Substitutions in an antibody Fv designed against a clan AA aspartic protease

The target, a clan AA aspartic protease sequence from Planctomycetota: MTGSSGMIEGRIDNNVEAFVDLEIQLDDTTHTIAFLVDTGFNGFLSIPFRLVHQLGLPLSDVQQGVTADGRSSFFDTVELTVIWHGNPLTVQAQVLDEPLLGTRLLRGSKIEAAWIQGGMFQIELILDG

The starting Fv: VH: EVQLVESGGGVVQPGRSLRLSCAASGFTFSGYVMHWVRQAPGKGPEWVAVINGRINKKHSADSVKGRFTISRDNSFNTLYLQMNSLGPEDTAVYYCARELPYPLTRSEPPNEAFWGQGTLVTVSS VL: QSVLTQPPSVSGAPGQRVTISCTGSSSNIGDDDYIHWYQQLPGRAPKLLIFDNNKRPSGVPDRFSGSKSGTSASLAITGLQTEDEAYYYCQSSNYKYFRGVFGGGTKVTVL

Co-folded model of the target and the binder:
Amino acid sequence: MTGSSGMIEGRIDNNVEAFVDLEIQLDDTTHTIAFLVDTGFNGFLSIPFRLVHQLGLPLSDVQQGVTADGRSSFFDTVELTVIWHGNPLTVQAQVLDEPLLGTRLLRGSKIEAAWIQGGMFQIELILDG
Amino acid sequence: EVQLVESGGGVVQPGRSLRLSCAASGFTFSGYVMHWVRQAPGKGPEWVAVINGRINKKHSADSVKGRFTISRDNSFNTLYLQMNSLGPEDTAVYYCARELPYPLTRSEPPNEAFWGQGTLVTVSS
Amino acid sequence: QSVLTQPPSVSGAPGQRVTISCTGSSSNIGDDDYIHWYQQLPGRAPKLLIFDNNKRPSGVPDRFSGSKSGTSASLAITGLQTEDEAYYYCQSSNYKYFRGVFGGGTKVTVL
């Protein structure tokens, strides 16, 4: 069992969308951010530029490296340290219009959800698939 | 309840310096990105400078770069604009503005962007 | 010397729809730039109407809407009312470079 409980609890909101509050560690502060669980997003996490600006998060140099590559690696990223099942995990988050939680972070997880307003939502680690 | 009160404006001669202050109240000042925006008589607004709340990362418009410096003191809820080498083109009402925040949680109500009432700077030759 | 171009004026009768364009270069309205719209009544500071291209702050009626396409943006006011007579400014912000530029403004006249 990894993490504090082996289970992360979220909620289903009034629009029947699943949200999970994750703690983001910064050097001298911590912040809890609500992430929309989006199984169509293939990254770890995303965060909008306005939050990057507001929180003063360090931007990656990835947009500068995309010119050397010449591919659609024209994405902006930010390094985030999130508490995932009680343990700090550092990921490269994409800069998109909303805070999203994607399948790369969900890898190895079981999701249980009641898809109704105010329904339960849980993410449980699968230790040996 | 949110208030932004600018001060420090006045009439100054070209080449002189002036420091503007903006007193903030009614919100957690350190959590907000803050701006200075100016508006010359009969013209539209012109963005001047921006400063982040957490790490004080800042930027200024090219028209004032090297002459104007934005700063903040989060312990005194105050935003500053140091204006050096003032010229007639700097004559304007200077507004302190709070950027609309992105909510961290779904329980936070939407906040409003706020502008103060401004302070007039006149650079007379 | 506005960086963003807006028509100097538009007019409409009560109940009609008016639109205000905002155009710039790709360096001023690019893919990573966000458009905001402000209303300024005489003697008042500007008030935010639309942020991040098409979003409305709490308390702004849904008859105000915004859009962005390419290097252009548009504010639409439907159901025009006499209190909508004001100056309207677009702003293009880049949160990555912390840059914001404004248009020269559009006077909306209600006939």
């Amino acid at each position: 069992m990894t993490g504090s409980s082996g289970m992360i609890e979220g909620r289903i909101d009034n629009n029947v969308e699943a949200f999970v509050d994750l703690e983001i560690q910064l050097d001298d502060t911590t912040h809890t951010i609500a992430f929309l669980v989006d199984t169509g997003f293939n990254g770890f996490l995303s965060i909008p530029f306005r939050l990057v600006h507001q929180l003063g998060l360090p931007l990656s140099d990835v947009q500068q490296g995309v010119t050397a590559d010449g591919r659609s690696s024209f994405f902006d990223t930010v390094e985030l340290t999130v508490i995932w099942h009680g343990n700090p995990l550092t990921v490269q988050a994409q800069v998109l219009d909303e805070p999203l939680l994607g399948t790369r972070l969900l890898r190895g997880s079981k999701i249980e959800a009641a898809w109704i307003q105010g329904g339960m939502f849980q993410i449980e680690l699968i230790l040996d698939g | 309840e949110v208030q932004l009160v600018e001060s420090g404006g006045g009439v100054v001669q070209p080449g002189r310096s002036l420091r503007l202050s903006c007193a903030a109240s009614g919100f957690t000042f350190s959590g907000y990105v803050m701006h200075w925006v100016r508006q010359a008589p009969g013209k539209g607004p012109e963005w001047v400078a921006v400063i982040n709340g957490r790490i004080n990362k800042k930027h200024s418009a090219d028209s004032v770069k090297g002459r104007f410096t934005i700063s903040r003191d989060n312990s005194f809820n105050t935003l500053y604009l140091q204006m050096n080498s003032l010229g007639p083109e700097d004559t304007a009402v200077y507004y302190c503005a709070r950027e609309l925040p992105y909510p961290l949680t779904r329980s936070e109500p939407p906040n409003e962007a706020f502008w103060g009432q401004g302070t007039l700077v006149t650079v007379s030759s | 010397q506005s960086v963003l171009t807006q028509p100097p004026s538009v007019s409409g009768a009560p109940g009609q729809r008016v639109t205000i364009s905002c155009t710039g270069s790709s360096s001023n309205i690019g893919d990573d730039d966000y458009i905001h719209w402000y209303q300024q009544l005489p003697g008042r500071a500007p008030k935010l109407l639309i942020f991040d291209n098409n979003k409305r702050p709490s308390g702004v009626p849904d008859r105000f809407s915004g859009s962005k396409s390419g290097t252009s943006a548009s504010l639409a006011i439907t159901g025009l009312q006499t209190e909508d007579e004001a100056y309207y400014y677009c702003q293009s912000s880049n949160y990555k470079y912390f840059r914001g530029v404004f248009g020269g403004g559009t006077k909306v006249t209600v006939l």

The site centred on the target helix from Phe49 to Leu55, with a neighbouring strand around Ala34. Heavy CDR3 reached both, heavy CDR2 met the end of the helix, and the light chain lay against Phe49, Arg50 and His53. Numbering is sequential along each chain; Fv residues are marked heavy or light, and unmarked residues are the target's. All structures, and all judgements of whether binding rose or fell, came from computation rather than experiment. Each mutant was made from the best design so far, the baseline, and compared with it.

The first mutant combined heavy Ile55 to Thr, heavy Leu100 to Thr and light Lys96 to Arg. The original residues had respectively touched Gly56, grazed Arg50, and lain against Phe49 while pairing with Asp76. Predicted binding increased, and all three substitutions were kept. Heavy Thr100 made a backbone hydrogen bond to Arg50 and the other two retained their partners, although light Tyr34 lost its bond to Asp97. The new bond may have helped, but no substitution was tested alone.

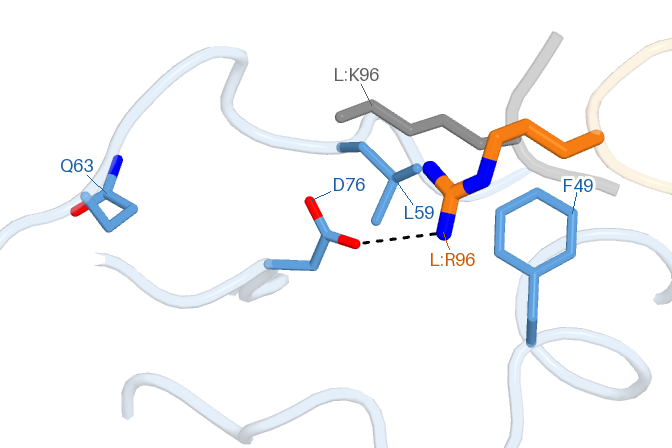
Light Lys96 to Arg near Phe49 and Asp76, with the old side chain gray, the new one orange and target residues blue. These views use one predicted model apiece and draw its polar contacts as dashes; the text goes by what most predictions agree on, which may be fewer bonds.

Next came heavy Tyr102 to Glu, light Pro57 to Ala and light Phe98 to Trp. The tyrosine had rested against Pro48, Arg50, Leu51 and Pro99, and the phenylalanine against His53; the proline had no steady partner. Modelled binding was inferior to the baseline's. Light Trp98 still met His53, but heavy Glu102 lost both target prolines, so reduced packing may have contributed.

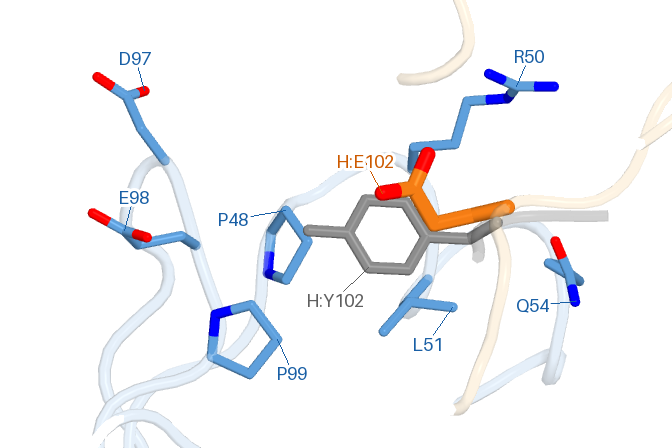
Heavy Tyr102 to Glu among Pro48, Arg50, Leu51 and Pro99.

Heavy Tyr102 to Glu was then made alone, removing the same ring. Predicted binding was greatly reduced. The glutamate formed a salt bridge with Arg50 but lost Pro99, and apparently the charge pair did not repay the aromatic packing in this background. The contacts did not explain why the triple mutant had suffered less.

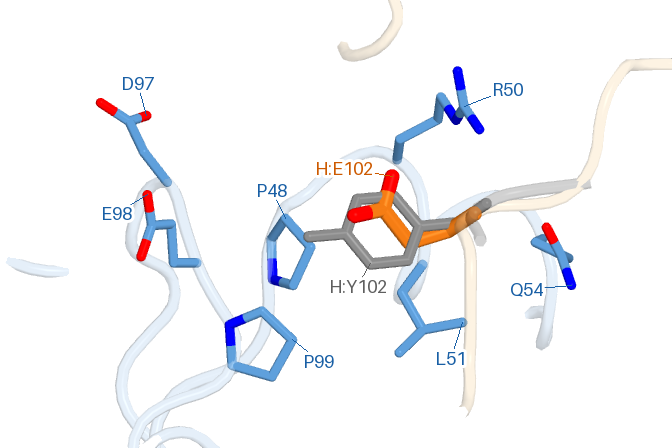
Heavy Tyr102 to Glu beside Arg50, Gln54 and Pro99.

Heavy Tyr102 to Glu was next paired with heavy Asn52 to Gln, whose asparagine had hydrogen-bonded to the backbone of His53 and Gln54. Computed binding went up, and this pair entered the baseline. Heavy Gln52 kept only the His53 bond, heavy Glu102 both packed and paired with Arg50, and heavy CDR3 gained packing against Ile33 and Gln54. Compared with the glutamate alone, the glutamine made the difference, perhaps because its extra length let the loops settle differently.

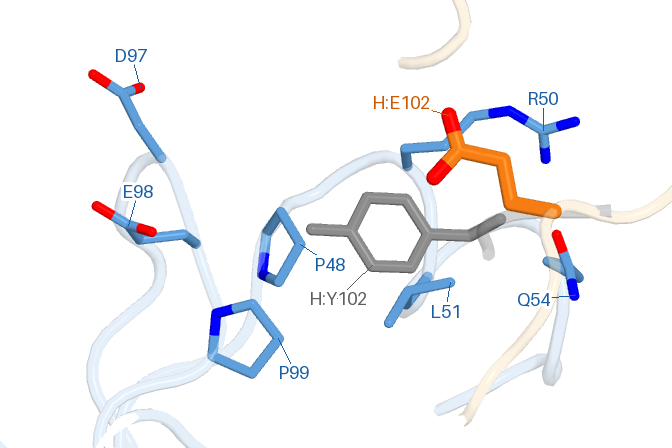
Heavy Tyr102 to Glu with Arg50, Leu51 and Gln54.

Heavy Pro101 to Leu replaced a residue lying against Gln54. The modelled interface was worse than the baseline's. Leucine still reached Gln54, but heavy Thr105 left Ile33, suggesting that the proline's constrained backbone had helped shape the loop.

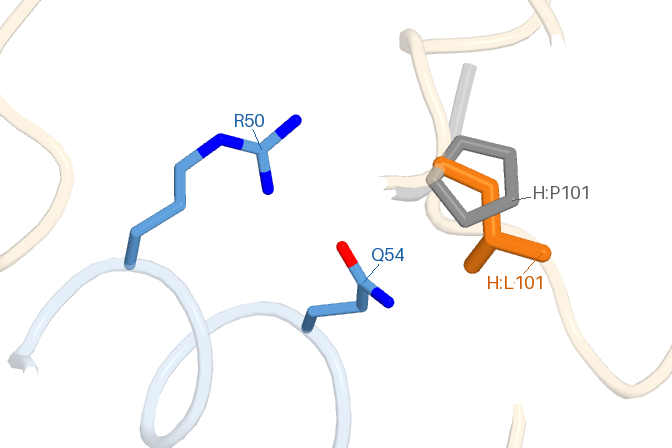
Heavy Pro101 to Leu beside Arg50 and Gln54.

The reversion of heavy Gln52 to Asn, at the His53 backbone, came with light Tyr97 to Leu and light Gly100 to Met, both at positions without steady target contact. The predicted effect was weaker binding. Asparagine regained its Gln54 bond, but heavy Glu99 lost its Arg50 salt bridge and His53 packing. This fitted a preference for glutamine alongside heavy Glu102, though the light substitutions could also have mattered.

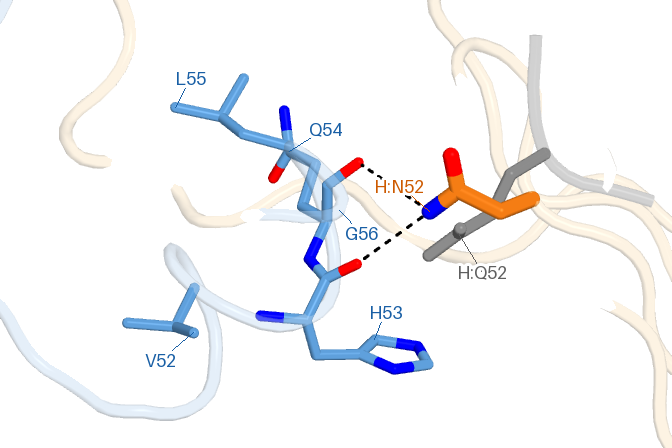
Heavy Gln52 to Asn near His53 and Gln54.

Heavy Arg54 to Ile was combined with heavy Pro101 to Tyr. The arginine had paired with Asp27 and bonded to the Gly56 backbone, while the proline touched Gln54. Computed binding decreased sharply. Tyrosine kept the Gln54 contact, but isoleucine, unable to make either polar interaction, merely brushed His31. Both the lost charge and the lost proline were plausible causes.

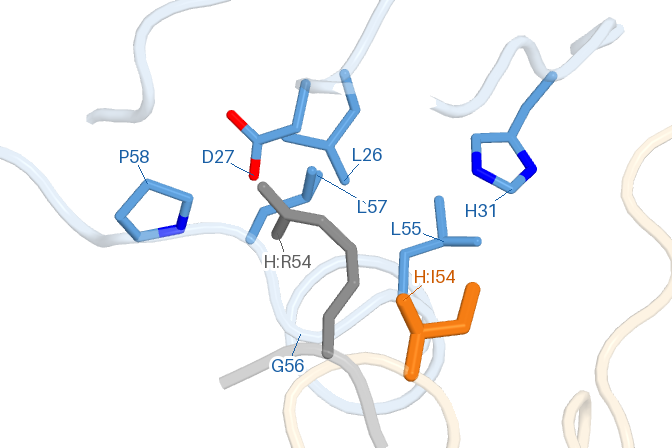
Heavy Arg54 to Ile near Asp27, His31 and Gly56.

Light Tyr95 to Phe removed the hydroxyl from a residue that lay across Phe49, Arg50 and His53 and hydrogen-bonded to Arg50. Against the baseline, predicted binding was far inferior. The ring kept its packing, but the hydrogen bond disappeared, as did the salt bridge from heavy Glu99 to Arg50. The hydroxyl probably helped position Arg50 for its acidic partners.

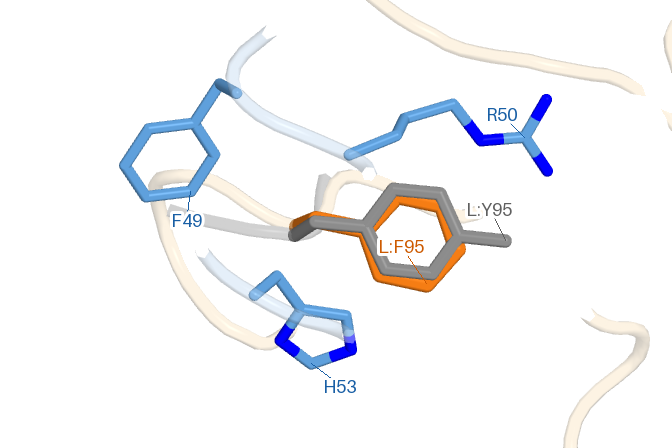
Light Tyr95 to Phe against Phe49, Arg50 and His53.

Another mutant carried heavy Val33 to Thr, heavy Arg54 to Ile and heavy Leu104 to Val. The valine had touched His53, the arginine Asp27 and Gly56, and the leucine His31, Ile33 and Leu51, with its backbone bonded to that of Ala34. Expected binding was much reduced. No reliable bound arrangement emerged, so the damage could not be traced to particular contacts.

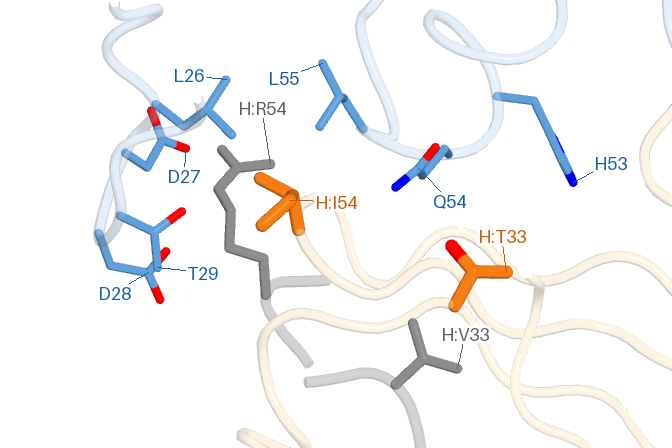
Heavy Arg54 to Ile and heavy Val33 to Thr near Asp27 and His53.

Heavy Glu102 to Phe, heavy Thr105 to His and heavy Arg106 to Asp came together. The glutamate had paired with Arg50, the threonine had touched Asp21 and Thr32 through Ala34, and the arginine had engaged Asp13 and Phe19. Modelled binding went down. Phenylalanine covered Pro48, Arg50 and Leu51, histidine bonded to Asp21, and aspartate paired with Arg11. However, Arg50 lost its salt bridges to heavy positions 99 and 102, which may have outweighed those gains.

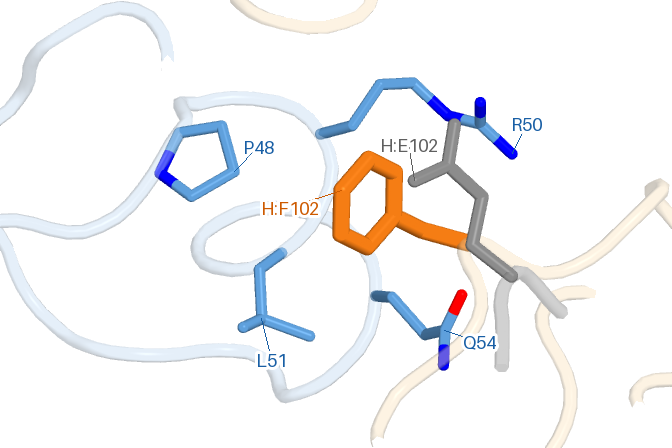
Heavy Glu102 to Phe among Pro48, Arg50 and Leu51.

Heavy Leu104 to Glu changed only the side chain resting on His31, Ile33 and Leu51. The predicted interface was far worse than the baseline's. The Fv could not be placed with confidence, but a carboxylate would presumably be costly to bury in that largely hydrophobic patch.

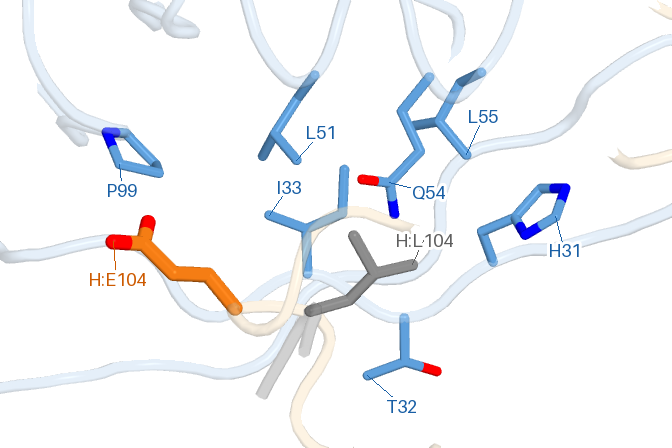
Heavy Leu104 to Glu, overlaid on the earlier design's pose, near His31, Ile33 and Leu51.

Heavy Glu102 to Gly and light Phe51 to Val altered two neighbours of Arg50, the first salt-bridged to it and the second, a framework residue, scarcely in contact. Binding was predicted to become much weaker. Valine still grazed Arg50, while glycine kept only the backbone bond to Gln54. Losing the charge pair and loosening the loop were likely contributors.

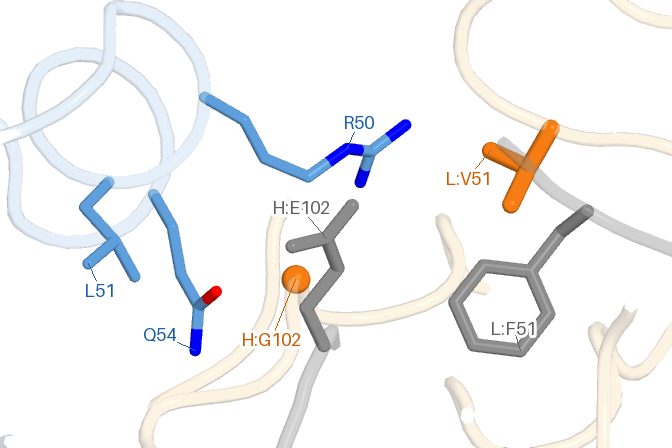
Heavy Glu102 to Gly and light Phe51 to Val around Arg50, Leu51 and Gln54.

Heavy Val33 to Thr, heavy Leu104 to Tyr and light Tyr95 to Val changed residues that had met His53, the Ile33 patch and the helix around Arg50, respectively. Computed binding decreased steeply. There was no dependable model of the complex, although the result agreed with the sensitivity already seen at heavy 104 and light 95.

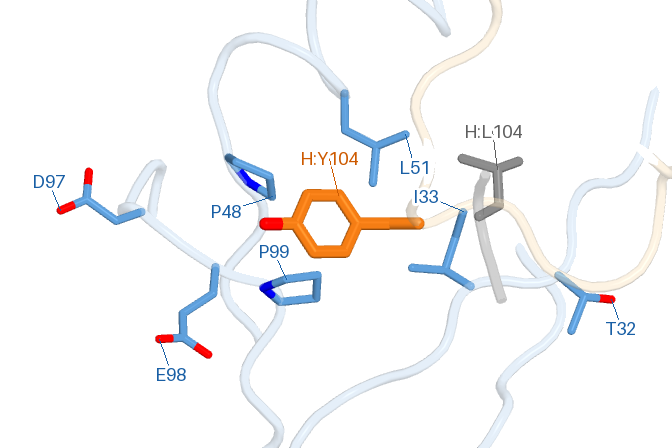
Heavy Leu104 to Tyr near Ile33, Pro48 and Leu51.

Heavy Arg106 to Pro replaced the residue that paired with Asp13 and leaned on Phe19. Predicted binding was superior to the baseline's, and the proline was kept. It gave up both contacts and only skimmed Arg11 and Ala34, so its contacts did not explain the gain. It may have stiffened heavy CDR3 in a suitable shape.

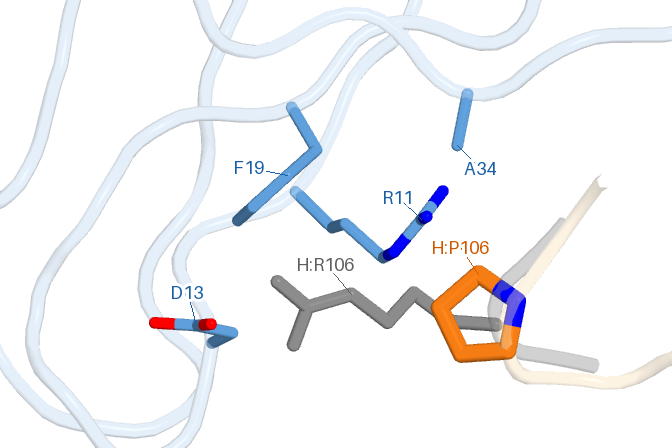
Heavy Arg106 to Pro near Arg11, Asp13, Phe19 and Ala34.

Heavy Pro101 to Glu and light Phe98 to Tyr changed residues lying against Gln54 and His53, respectively. Modelled binding was greatly reduced. Both contacts persisted, leaving the cause unclear, though every mutant that replaced heavy Pro101 had lost ground.

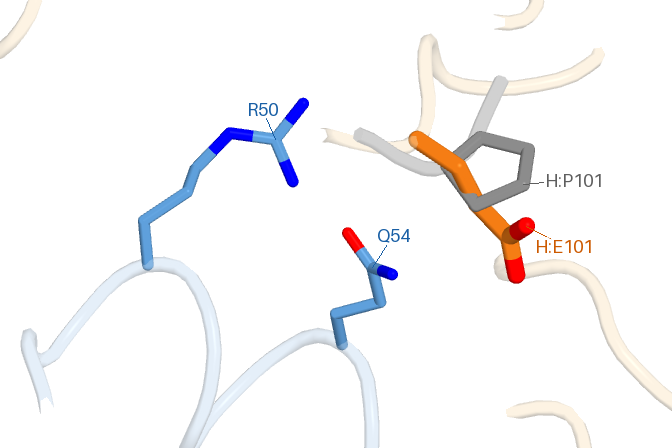
Heavy Pro101 to Glu beside Arg50 and Gln54.

The best design therefore carried heavy Gln52, Thr55, Thr100, Glu102 and Pro106, with light Arg96. Its interface was confidently modelled, and its predicted binding was far better than the starting Fv's.

Its sequence: VH: EVQLVESGGGVVQPGRSLRLSCAASGFTFSGYVMHWVRQAPGKGPEWVAVIQGRTNKKHSADSVKGRFTISRDNSFNTLYLQMNSLGPEDTAVYYCARETPEPLTPSEPPNEAFWGQGTLVTVSS VL: QSVLTQPPSVSGAPGQRVTISCTGSSSNIGDDDYIHWYQQLPGRAPKLLIFDNNKRPSGVPDRFSGSKSGTSASLAITGLQTEDEAYYYCQSSNYRYFRGVFGGGTKVTVL

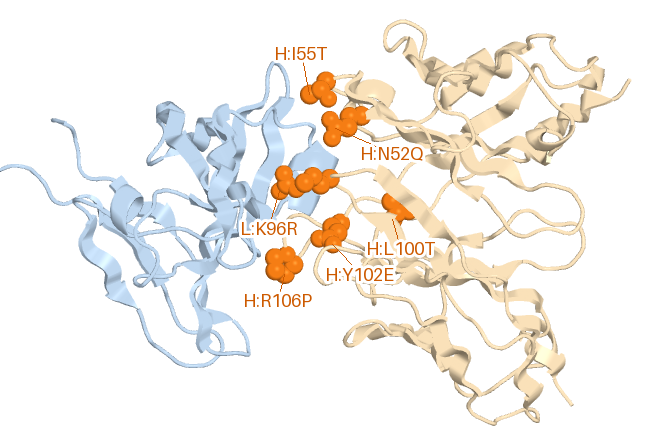
The final complex, with the target pale blue, the Fv pale orange and side chains differing from the start as orange spheres.

Overall, the predictions favored a binder that surrounded Arg50 with acids at heavy 99, heavy 102 and light 52, together with the ring and hydroxyl of light Tyr95. Glutamate at heavy 102 was preferred to tyrosine only when accompanied by heavy Gln52. The favored interface also enclosed His53 with heavy Val33 and light Phe98, set hydrophobic heavy Leu104 against Ile33 and Leu51, and offered basic side chains at heavy 54 and light 96 to Asp27 and Asp76. Prolines were favored at heavy 101 and 106, possibly for loop shape. The clearest things to avoid were an acid at heavy 104, loss of the light Tyr95 hydroxyl and replacement of heavy Pro101; an added salt bridge was no guarantee of better predicted binding.